Q: What is the target?

A: It is a DUF4251 domain-containing protein from Panacibacter, possibly just one domain of it.

Q: Here are the sequences.

Target: MKTNLSFAIILLVCLPFSNYAQDNAVDTTNLTPLAKMLLNHTYQFTATYVQPMSGRQKNVTGDNYTFKVDKDLVEADLPYFGKSTSAPIGTTDVGMKFTSKDFAYNSQTLTKSREQIIIKPKDVSDIQEIYLIVYPGGTADLRITSNSRQTISYQGNITALKPVK

Starting binder: QNQQFEEFLDELEELARDFLNFILRMQERFDRQAPQLGPEERIRIQQQINQLHLMYWMMEDFIRAQQ

The predicted pose of the binder on its target:
């Protein structure tokens, strides 16, 4: 059995059906500011609490720990607190810090106006998945899985990114 | 009106709790045994546990979305 090459027709190439979607969907002028930020992929999560997989939750309000989405750029500057049981954990200063410029981004509106966002970096080898739930009031839960450390979650708020420059 | 669906959600909620407890027990057992494993195996097992935890978070969010 052979399936040579007739794939030259992968012409599926002609799947431009997004091409004539002129409007962003709902171009409803009634979107909240939060919904607009999420739709435009320009927003920032600021952590107020960190929850290790085991151990005490920690209050980090005011320490400016963030996770930013700016269209094709994702940047995390978050703390990490976890047990050193399965891999050598660095100091508490190691943190959950990374930048990604190549990632899958999928979002889905859940009932009760919650937004589920899943980001999978392709250029950050230690990070499996970033899982964000945004609630209508702008609070959010951020959960990050890695390849070498216990999972960790954060609670915080979504706000606008500052303008660049 | 859809009582069968509500019963399904209750059962799924129980399953999710049991699944989380299983994941936590696996993590604890792995933590005790990890010093005796090679580095690659430690990473592989931790990856698997973390993937199970991600599945739990998705189950939990699905359940809450229906309530």
């Amino acid at each position: 059995m052979k399936t040579n090459l007739s794939f030259a027709i992968i012409l599926l190439v002609c799947l431009p059906f997004s091409n004539y979607a002129q409007d962003n969907a709902v171009d409803t002028t009634n979107l909240t500011p939060l919904a607009k930020m999420l739709l435009n992929h320009t927003y920032q999560f600021t952590a107020t609490y960190v929850q290790p997989m085991s151990g005490r939750q920690k209050n980090v309000t005011g320490d400016n720990y963030t996770f930013k989405v700016d269209k094709d750029l994702v940047e995390a500057d978050l703390p990490y607190f976890g047990k050193s049981t399965s891999a050598p954990i660095g100091t508490t200063d190691v943190g959950m810090k990374f930048t990604s410029k190549d990632f899958a981004y999928n979002s889905q509106t859940l009932t009760k106006s919650r937004e589920q966002i899943i980001i999978k970096p392709k250029d950050v080898s230690d990070i499996q998945e970033i899982y964000l739930i945004v609630y209508p009031g702008g609070t959010a839960d951020l959960r990050i899985t890695s390849n070498s450390r216990q999972t960790i979650s954060y609670q915080g708020n979504i706000t606008a990114l500052k303008p660049v420059k | 009106q859809n009582q069968q669906f509500e019963e399904f959600l209750d059962e799924l909620e129980e399953l999710a709790r049991d699944f989380l407890n299983f994941i936590l027990r696996m993590q604890e057992r792995f933590d005790r045994q990890a010093p005796q494993l090679g580095p690659e195996e430690r990473i592989r097992i931790q990856q698997q546990i973390n993937q199970l935890h991600l599945m739990y978070w998705m189950m939990e969010d699905f359940i809450r979305a229906q309530q």

Where is the site?

A: It spans a strand surface including the target's Tyr131, Arg143 and Thr145, loops around Lys83 and Asn147, and a greasy N-terminal helix. The two-helix starting binder has no reliable placement on the target. All structures and binding changes here are computed rather than measured. Each step is compared with the parent sequence, the best design so far.

Q: The first step puts isoleucine in place of Trp57 and tryptophan in place of Arg64, in the binder's second helix. What happens?

A: The pair scores below the parent sequence. One large ring goes and another displaces a positive charge, but neither design docks reliably, so contacts cannot explain the drop.

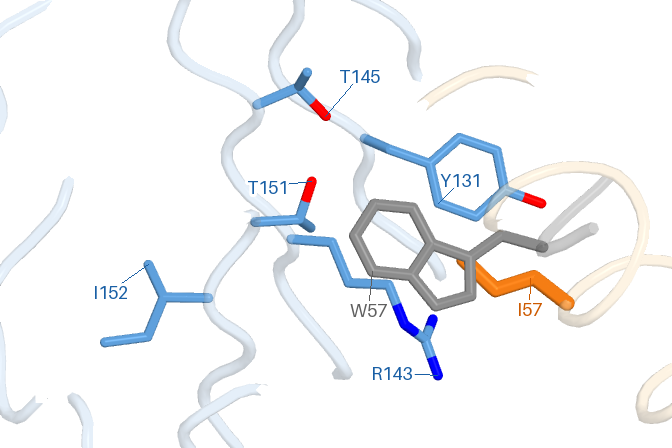
Isoleucine in place of Trp57 near the target's Tyr131, Arg143 and Thr145, with the old side chain gray, the new orange and target residues blue. Dashes in these pictures mark polar contacts in a single prediction; the discussion ignores those that don't recur across predictions.

Q: What about arginine in place of His53, with phenylalanine in place of Trp57?

A: That is inferior by the score. It adds positive charge and shrinks an aromatic ring, with the placement still uncertain.

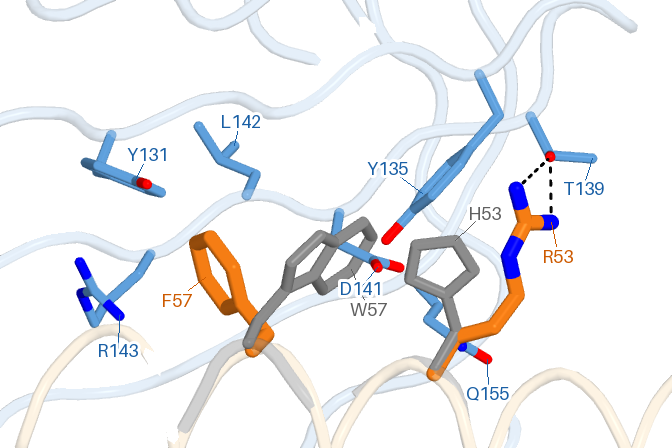
Arginine in place of His53 and phenylalanine in place of Trp57, old binder overlaid, near the target's Tyr131, Asp141 and Arg143.

Q: And isoleucine in place of Trp57 alone?

A: It is predicted to be deleterious. This time the cost belongs to one replacement. Losing the broad ring may matter, though no dependable contacts show why.

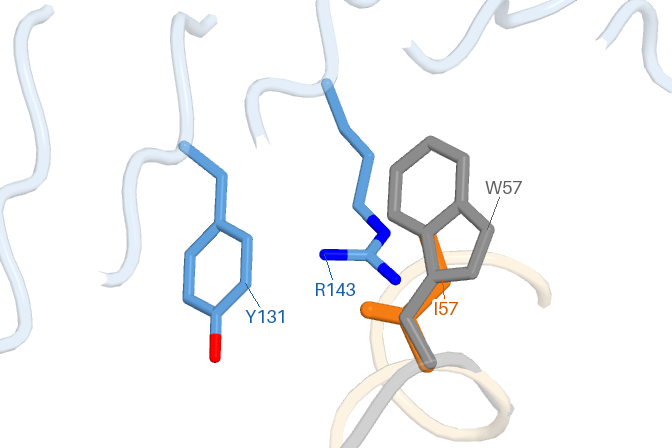
Isoleucine in place of Trp57, old binder overlaid, beside the target's Tyr131 and Arg143.

Q: How does glutamate in place of Gln27, in the first helix, fare with glutamine in place of Arg64?

A: The design comes out behind in the prediction. Both replacements make the binder more negative, but without a settled pose, blaming charge is guesswork.

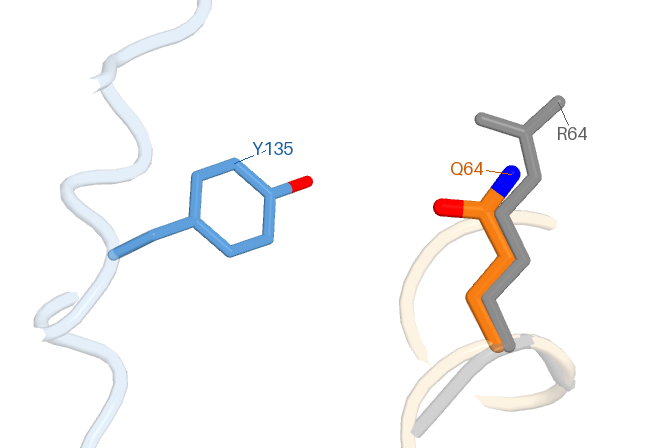
Glutamine in place of Arg64, old binder overlaid, near the target's Tyr135.

Q: Next is asparagine in place of Gln51 and arginine in place of Ala65.

A: This scores below the parent sequence. The second helix trades two good helix formers for a shorter amide and a long cation, and neither has a trustworthy partner on the target.

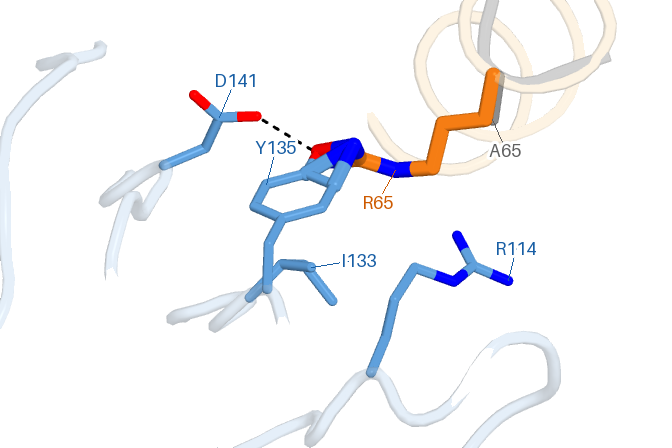
Arginine in place of Ala65, old binder overlaid, near the target's Arg114, Tyr135 and Asp141.

Q: What of methionine in place of Gln27, tyrosine in place of Met58 and glycine in place of Glu60?

A: Together they are inferior by the score. Glycine tends to loosen helices, a possible cause, but the docking stays unresolved.

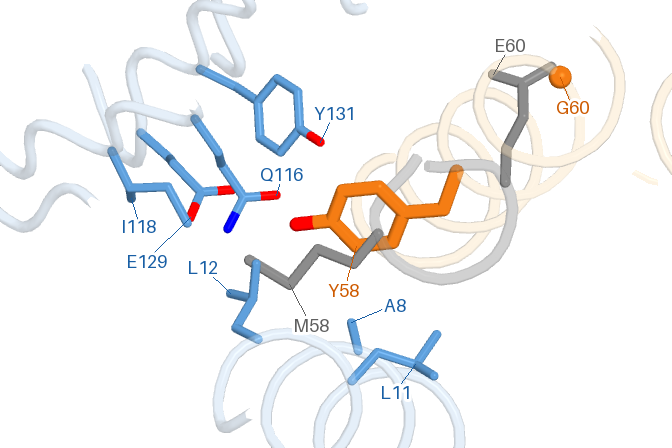
Tyrosine in place of Met58 and glycine in place of Glu60, with the target's Leu12, Ile118 and Tyr131.

Q: And threonine in place of Phe30, in the first helix?

A: It is predicted to be neutral, or nearly so, and is not kept. Removing a ring from a binder with no defined pose says little about that ring's value once docked.

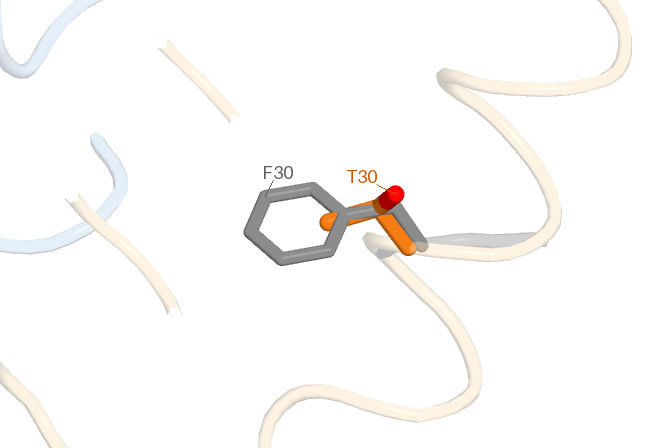
Threonine in place of Phe30, old binder overlaid, with no target residue close enough to draw.

Q: What does tyrosine in place of Trp57 do?

A: It comes out behind in the prediction. Keeping an aromatic ring is not enough here, and the uncertain placement leaves the reason open.

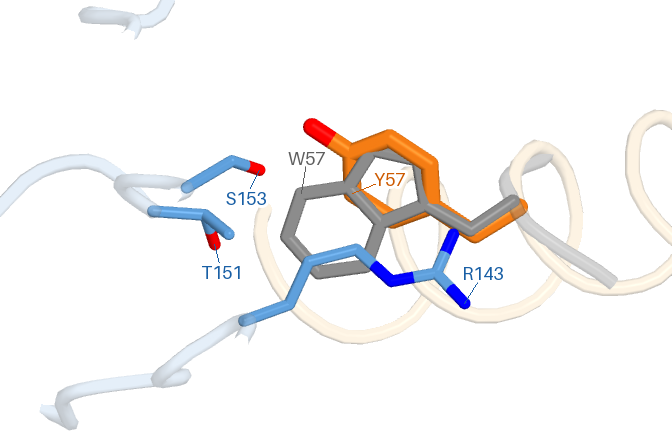
Tyrosine in place of Trp57, old binder overlaid, near the target's Arg143, Thr151 and Ser153.

Q: Now take histidine in place of Gln46, valine in place of Leu54 and glycine in place of Glu60.

A: The combination is predicted to be deleterious. Valine and glycine both suit helices less well than the residues they replace, which may contribute. There are still no reliable contacts to consult.

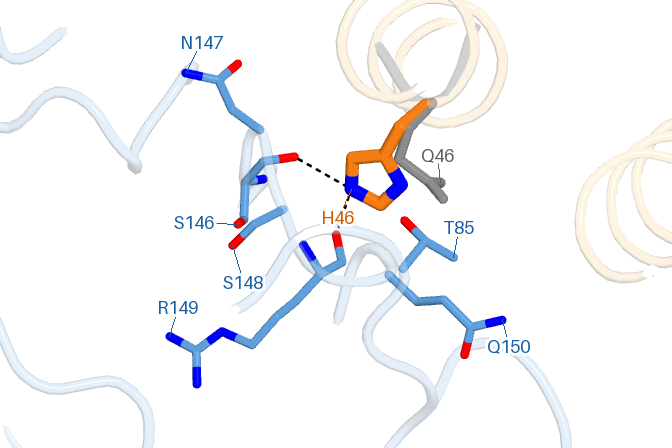
Histidine in place of Gln46, old binder overlaid, near the target's Thr85, Asn147 and Arg149.

Q: How about arginine in place of Gln47, glutamine in place of Met55 and phenylalanine in place of Met59?

A: This scores above the parent sequence, and all three are carried forward. A well-defined pose appears. The binder's Arg47 rests against the target's Asn147 and hydrogen-bonds to it, with a backbone hydrogen bond linking it to Gln128. The binder's Phe59 lies on the target's Ile10, Val13 and Phe17, while binder Gln55 makes no lasting contact. A long polar side chain at the loop and a ring on the greasy stretch plausibly anchor the second helix, though neither is tested alone.

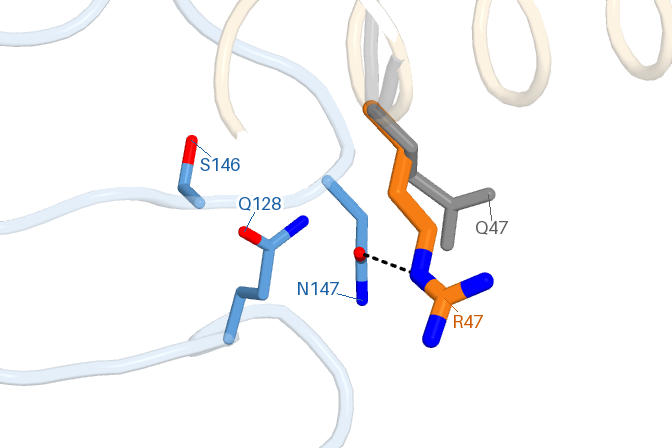
Arginine in place of Gln47, old binder overlaid, beside the target's Gln128, Ser146 and Asn147.

Q: Then serine in place of Gln46 and threonine in place of Trp57?

A: The pair is far inferior by the score, and the defined pose disappears. In the parent sequence, Gln46 lies against the target's Thr85, Ser148 and Arg149, and Trp57 covers its Tyr131, Arg143, Thr145 and Thr151. The two small side chains probably cannot span those surfaces.

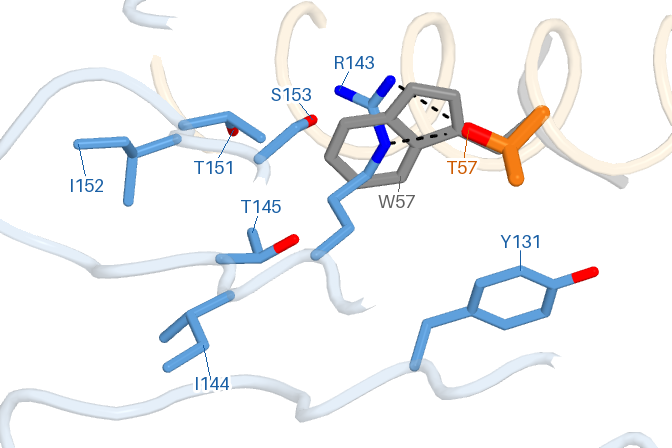
Threonine in place of Trp57, among the target's Tyr131, Arg143, Thr145 and Thr151.

Q: What follows from leucine in place of Asp31, in the first helix, and isoleucine in place of Leu54?

A: They come out ahead in the prediction and join the parent sequence. The binder's Asp31 has a salt bridge to the target's Lys83 and a hydrogen bond to Gln150. Leucine gives those up and nestles against Lys83, Thr85 and Gln150, whose carbon atoms can offer a nonpolar surface. Binder position 54 keeps the target's Glu129 and exchanges Tyr131 for Thr145.

Nearby, the binder's Gln46 and Asn50 gain hydrogen bonds to the target's Thr85 and Gln128 respectively, while losing contact with its Arg149. The gain could come from either replacement.

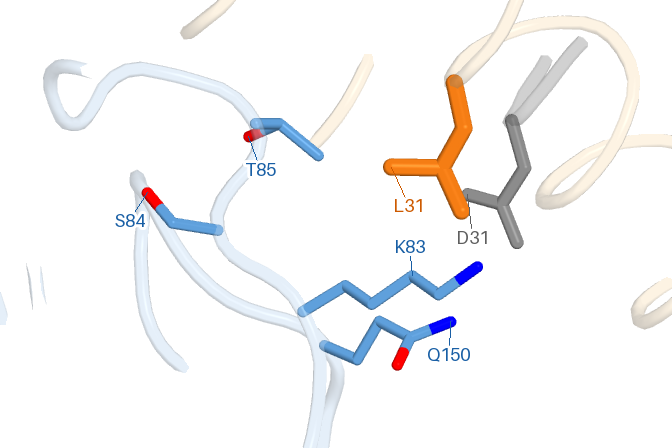
Leucine in place of Asp31, beside the target's Lys83, Thr85 and Gln150.

Q: And glutamine in place of Leu15, in the first helix, with phenylalanine in place of Trp57?

A: This design is superior by the score, so both stay. Binder position 15 shifts from the target's Ile9 to Phe7 and Ala8. Like the tryptophan, Phe57 touches the target's Tyr131, Arg143 and Thr151, but it trades Thr145 for the target's Met53. The binder's Asn50 gains a hydrogen bond to target Thr151 and its Ile54 reaches target Tyr131, though its Gln46 loses the bond to target Thr85.

The smaller ring may let its neighbours settle closer. It scores below tryptophan in the earlier pairing with Arg53, so any benefit seems to depend on context.

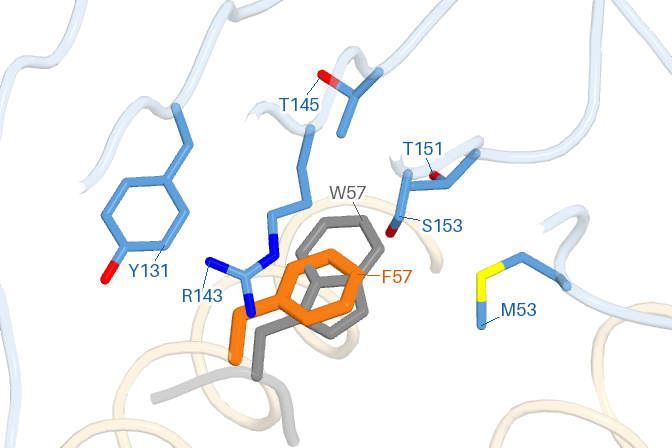
Phenylalanine in place of Trp57, among the target's Met53, Tyr131, Arg143 and Thr151.

Q: What about isoleucine in place of Phe19 and glutamine in place of Leu31?

A: They score far below the parent sequence. The binder's Phe19 only grazes the target's Leu12, and isoleucine sits against Ala8 instead. Binder Leu31 fits against the target's Lys83 and Thr85, which glutamine merely brushes. Together with the aspartate comparison, this suggests a nonpolar preference at 31, although losing the ring at 19 may also count.

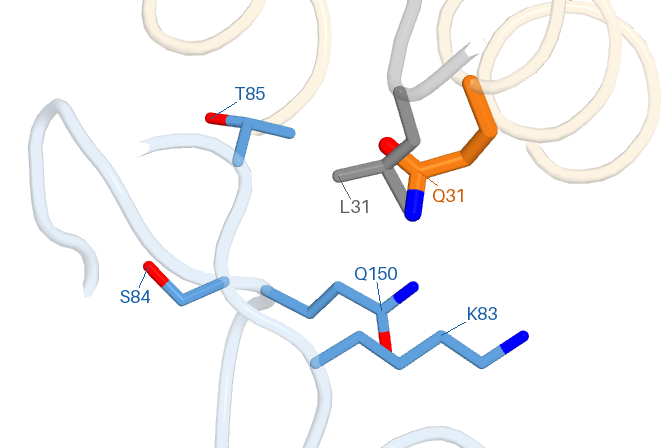
Glutamine in place of Leu31, near the target's Lys83, Thr85 and Gln150.

Q: How do methionine in place of Arg47 and glutamate in place of Met58 fare?

A: They are predicted to be strongly deleterious, and the binder loses its reliable placement. Methionine cannot reproduce Arg47's side-chain hydrogen bond to the target's Asn147. The binder's Met58 lightly touches the target's Gln116, Ile118 and Tyr131, a partly nonpolar patch that may tolerate charge poorly.

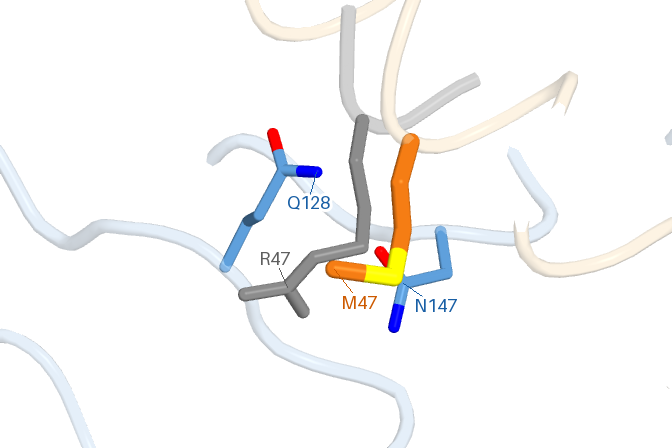
Methionine in place of Arg47, near the target's Gln128 and Asn147.

Q: Next comes glycine in place of Gln27 and serine in place of Arg42.

A: That comes out far behind in the prediction. The binder's Gln27 leans on the target's Gln150, and its Arg42 skims Thr85 and Ser86. Neither smaller residue holds a contact. The binder's Asn50 also loses its hydrogen bond to target Gln128, and its Phe57 leaves target Tyr131. Glycine may be unsettling the first helix and, through it, the wider interface.

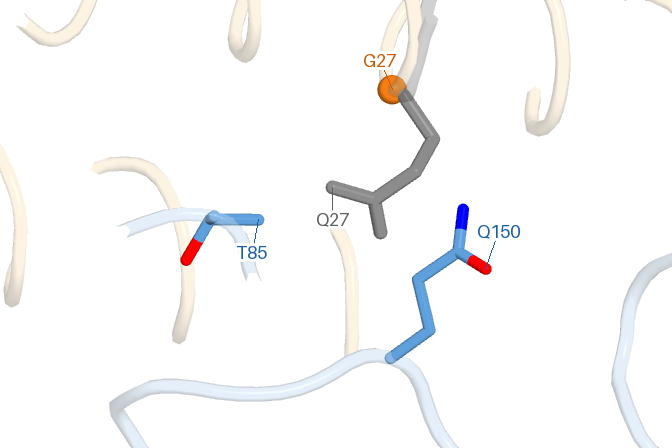
Glycine in place of Gln27, near the target's Thr85 and Gln150.

Q: And phenylalanine in place of Glu11, threonine in place of Ile43 and tryptophan in place of Phe59?

A: The trio is much inferior by the score. Binder position 11 has no steady partner either way, and 43 stays against the target's Asn147. The binder's Phe59, here touching target Leu12, gives way to a tryptophan with no persistent contact, perhaps because it is too bulky. Binder Asp61 gains a hydrogen bond to target Tyr135, but the backbone bond between binder Ala65 and target Lys112 goes.

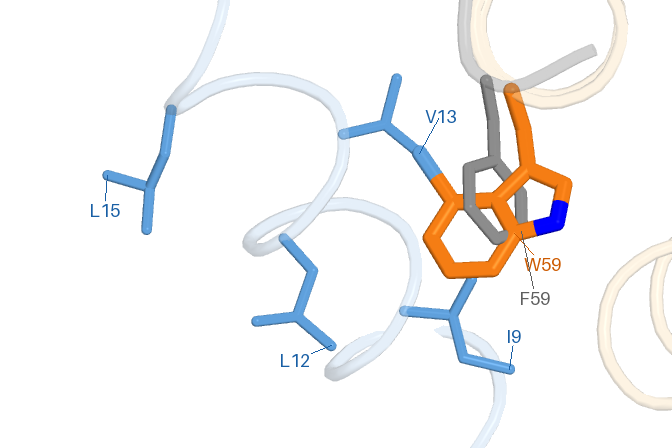
Tryptophan in place of Phe59, near the target's Ile9, Leu12 and Val13.

Q: What about isoleucine in place of Glu11 and serine in place of Asn50?

A: This scores well below the parent sequence, a large drop. Binder position 11 again has no stable contact. Serine keeps Asn50's contact with the target's Thr145 and its hydrogen bond to the Ser146 backbone, but loses the bonds to Gln128 and Thr151. Its short hydroxyl probably cannot bridge what the amide does. That is the likelier cause, though removing Glu11 could affect the binder itself.

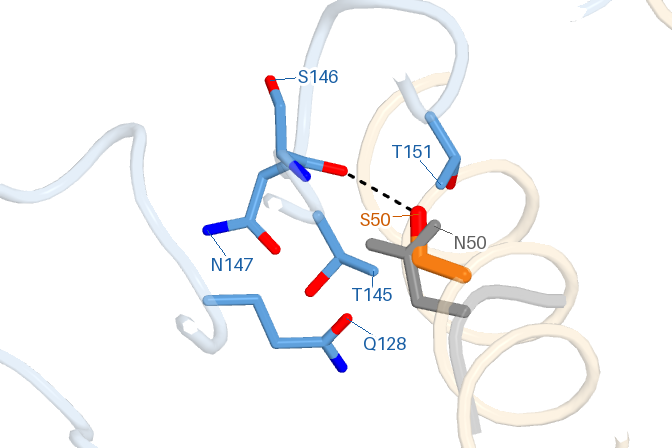
Serine in place of Asn50, among the target's Gln128, Thr145, Ser146 and Thr151.

Q: And methionine in place of His53?

A: It is predicted to be strongly beneficial and is kept. Both side chains touch the target's own Met53 and Thr151, and the binder's Gln27 now reaches that target methionine too. As the only replacement, it earns the credit. With the partners unchanged, the inference is that a flexible, nonpolar chain fits them better than a polar ring.

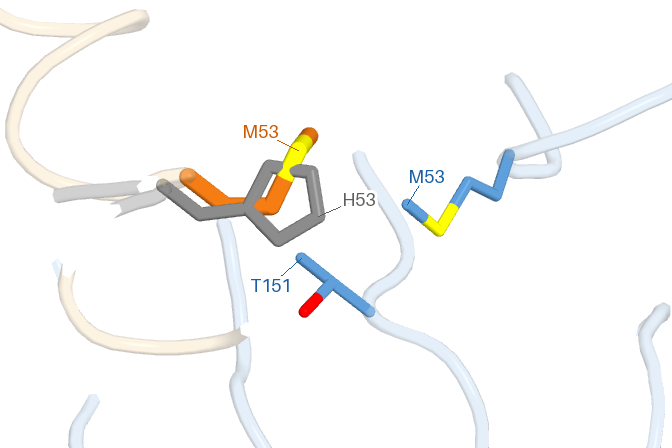
Methionine in place of the binder's His53, against the target's Met53 and Thr151.

Q: Which design is best overall?

A: That last one, far superior to the start by the score and with a confidently predicted interface. It carries Gln15, Leu31, Arg47, Met53, Ile54, Gln55, Phe57 and Phe59.

Final binder: QNQQFEEFLDELEEQARDFLNFILRMQERFLRQAPQLGPEERIRIQRQINQLMIQYFMFEDFIRAQQ

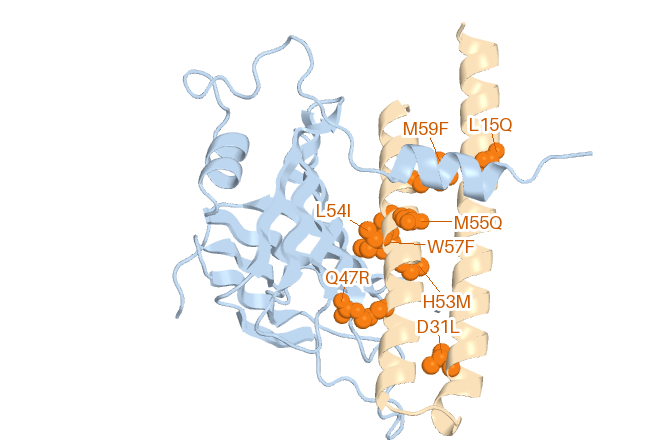
The final complex, target pale blue and binder pale orange, with side chains that differ from the start as orange spheres.

Q: So what does this target want from a binder?

A: The predictions favor a second helix that begins its grip with polar side chains: Arg47 bonding to the target's Asn147, and Asn50 bridging its Gln128, Ser146 and Thr151. Nonpolar ones follow, with methionine at 53 against the target's Met53, and Ile54 and Phe57 over its Tyr131. The binder's Asp61 and Arg64 form modelled salt bridges with the target's Arg143 and Asp141, respectively.

They also favor leucine at 31 against the target's Lys83 and Thr85, and phenylalanines at 19 and 59 on its N-terminal helix, though contacts there shift between models.

They disfavor small or branched residues at 57, shortened side chains at 46 and 50, glycine within the helices, polar residues at 31, negative charge at 58 and extra bulk at 59. Of these lessons, methionine at 53 is the firmest, since most others rest on replacements made together.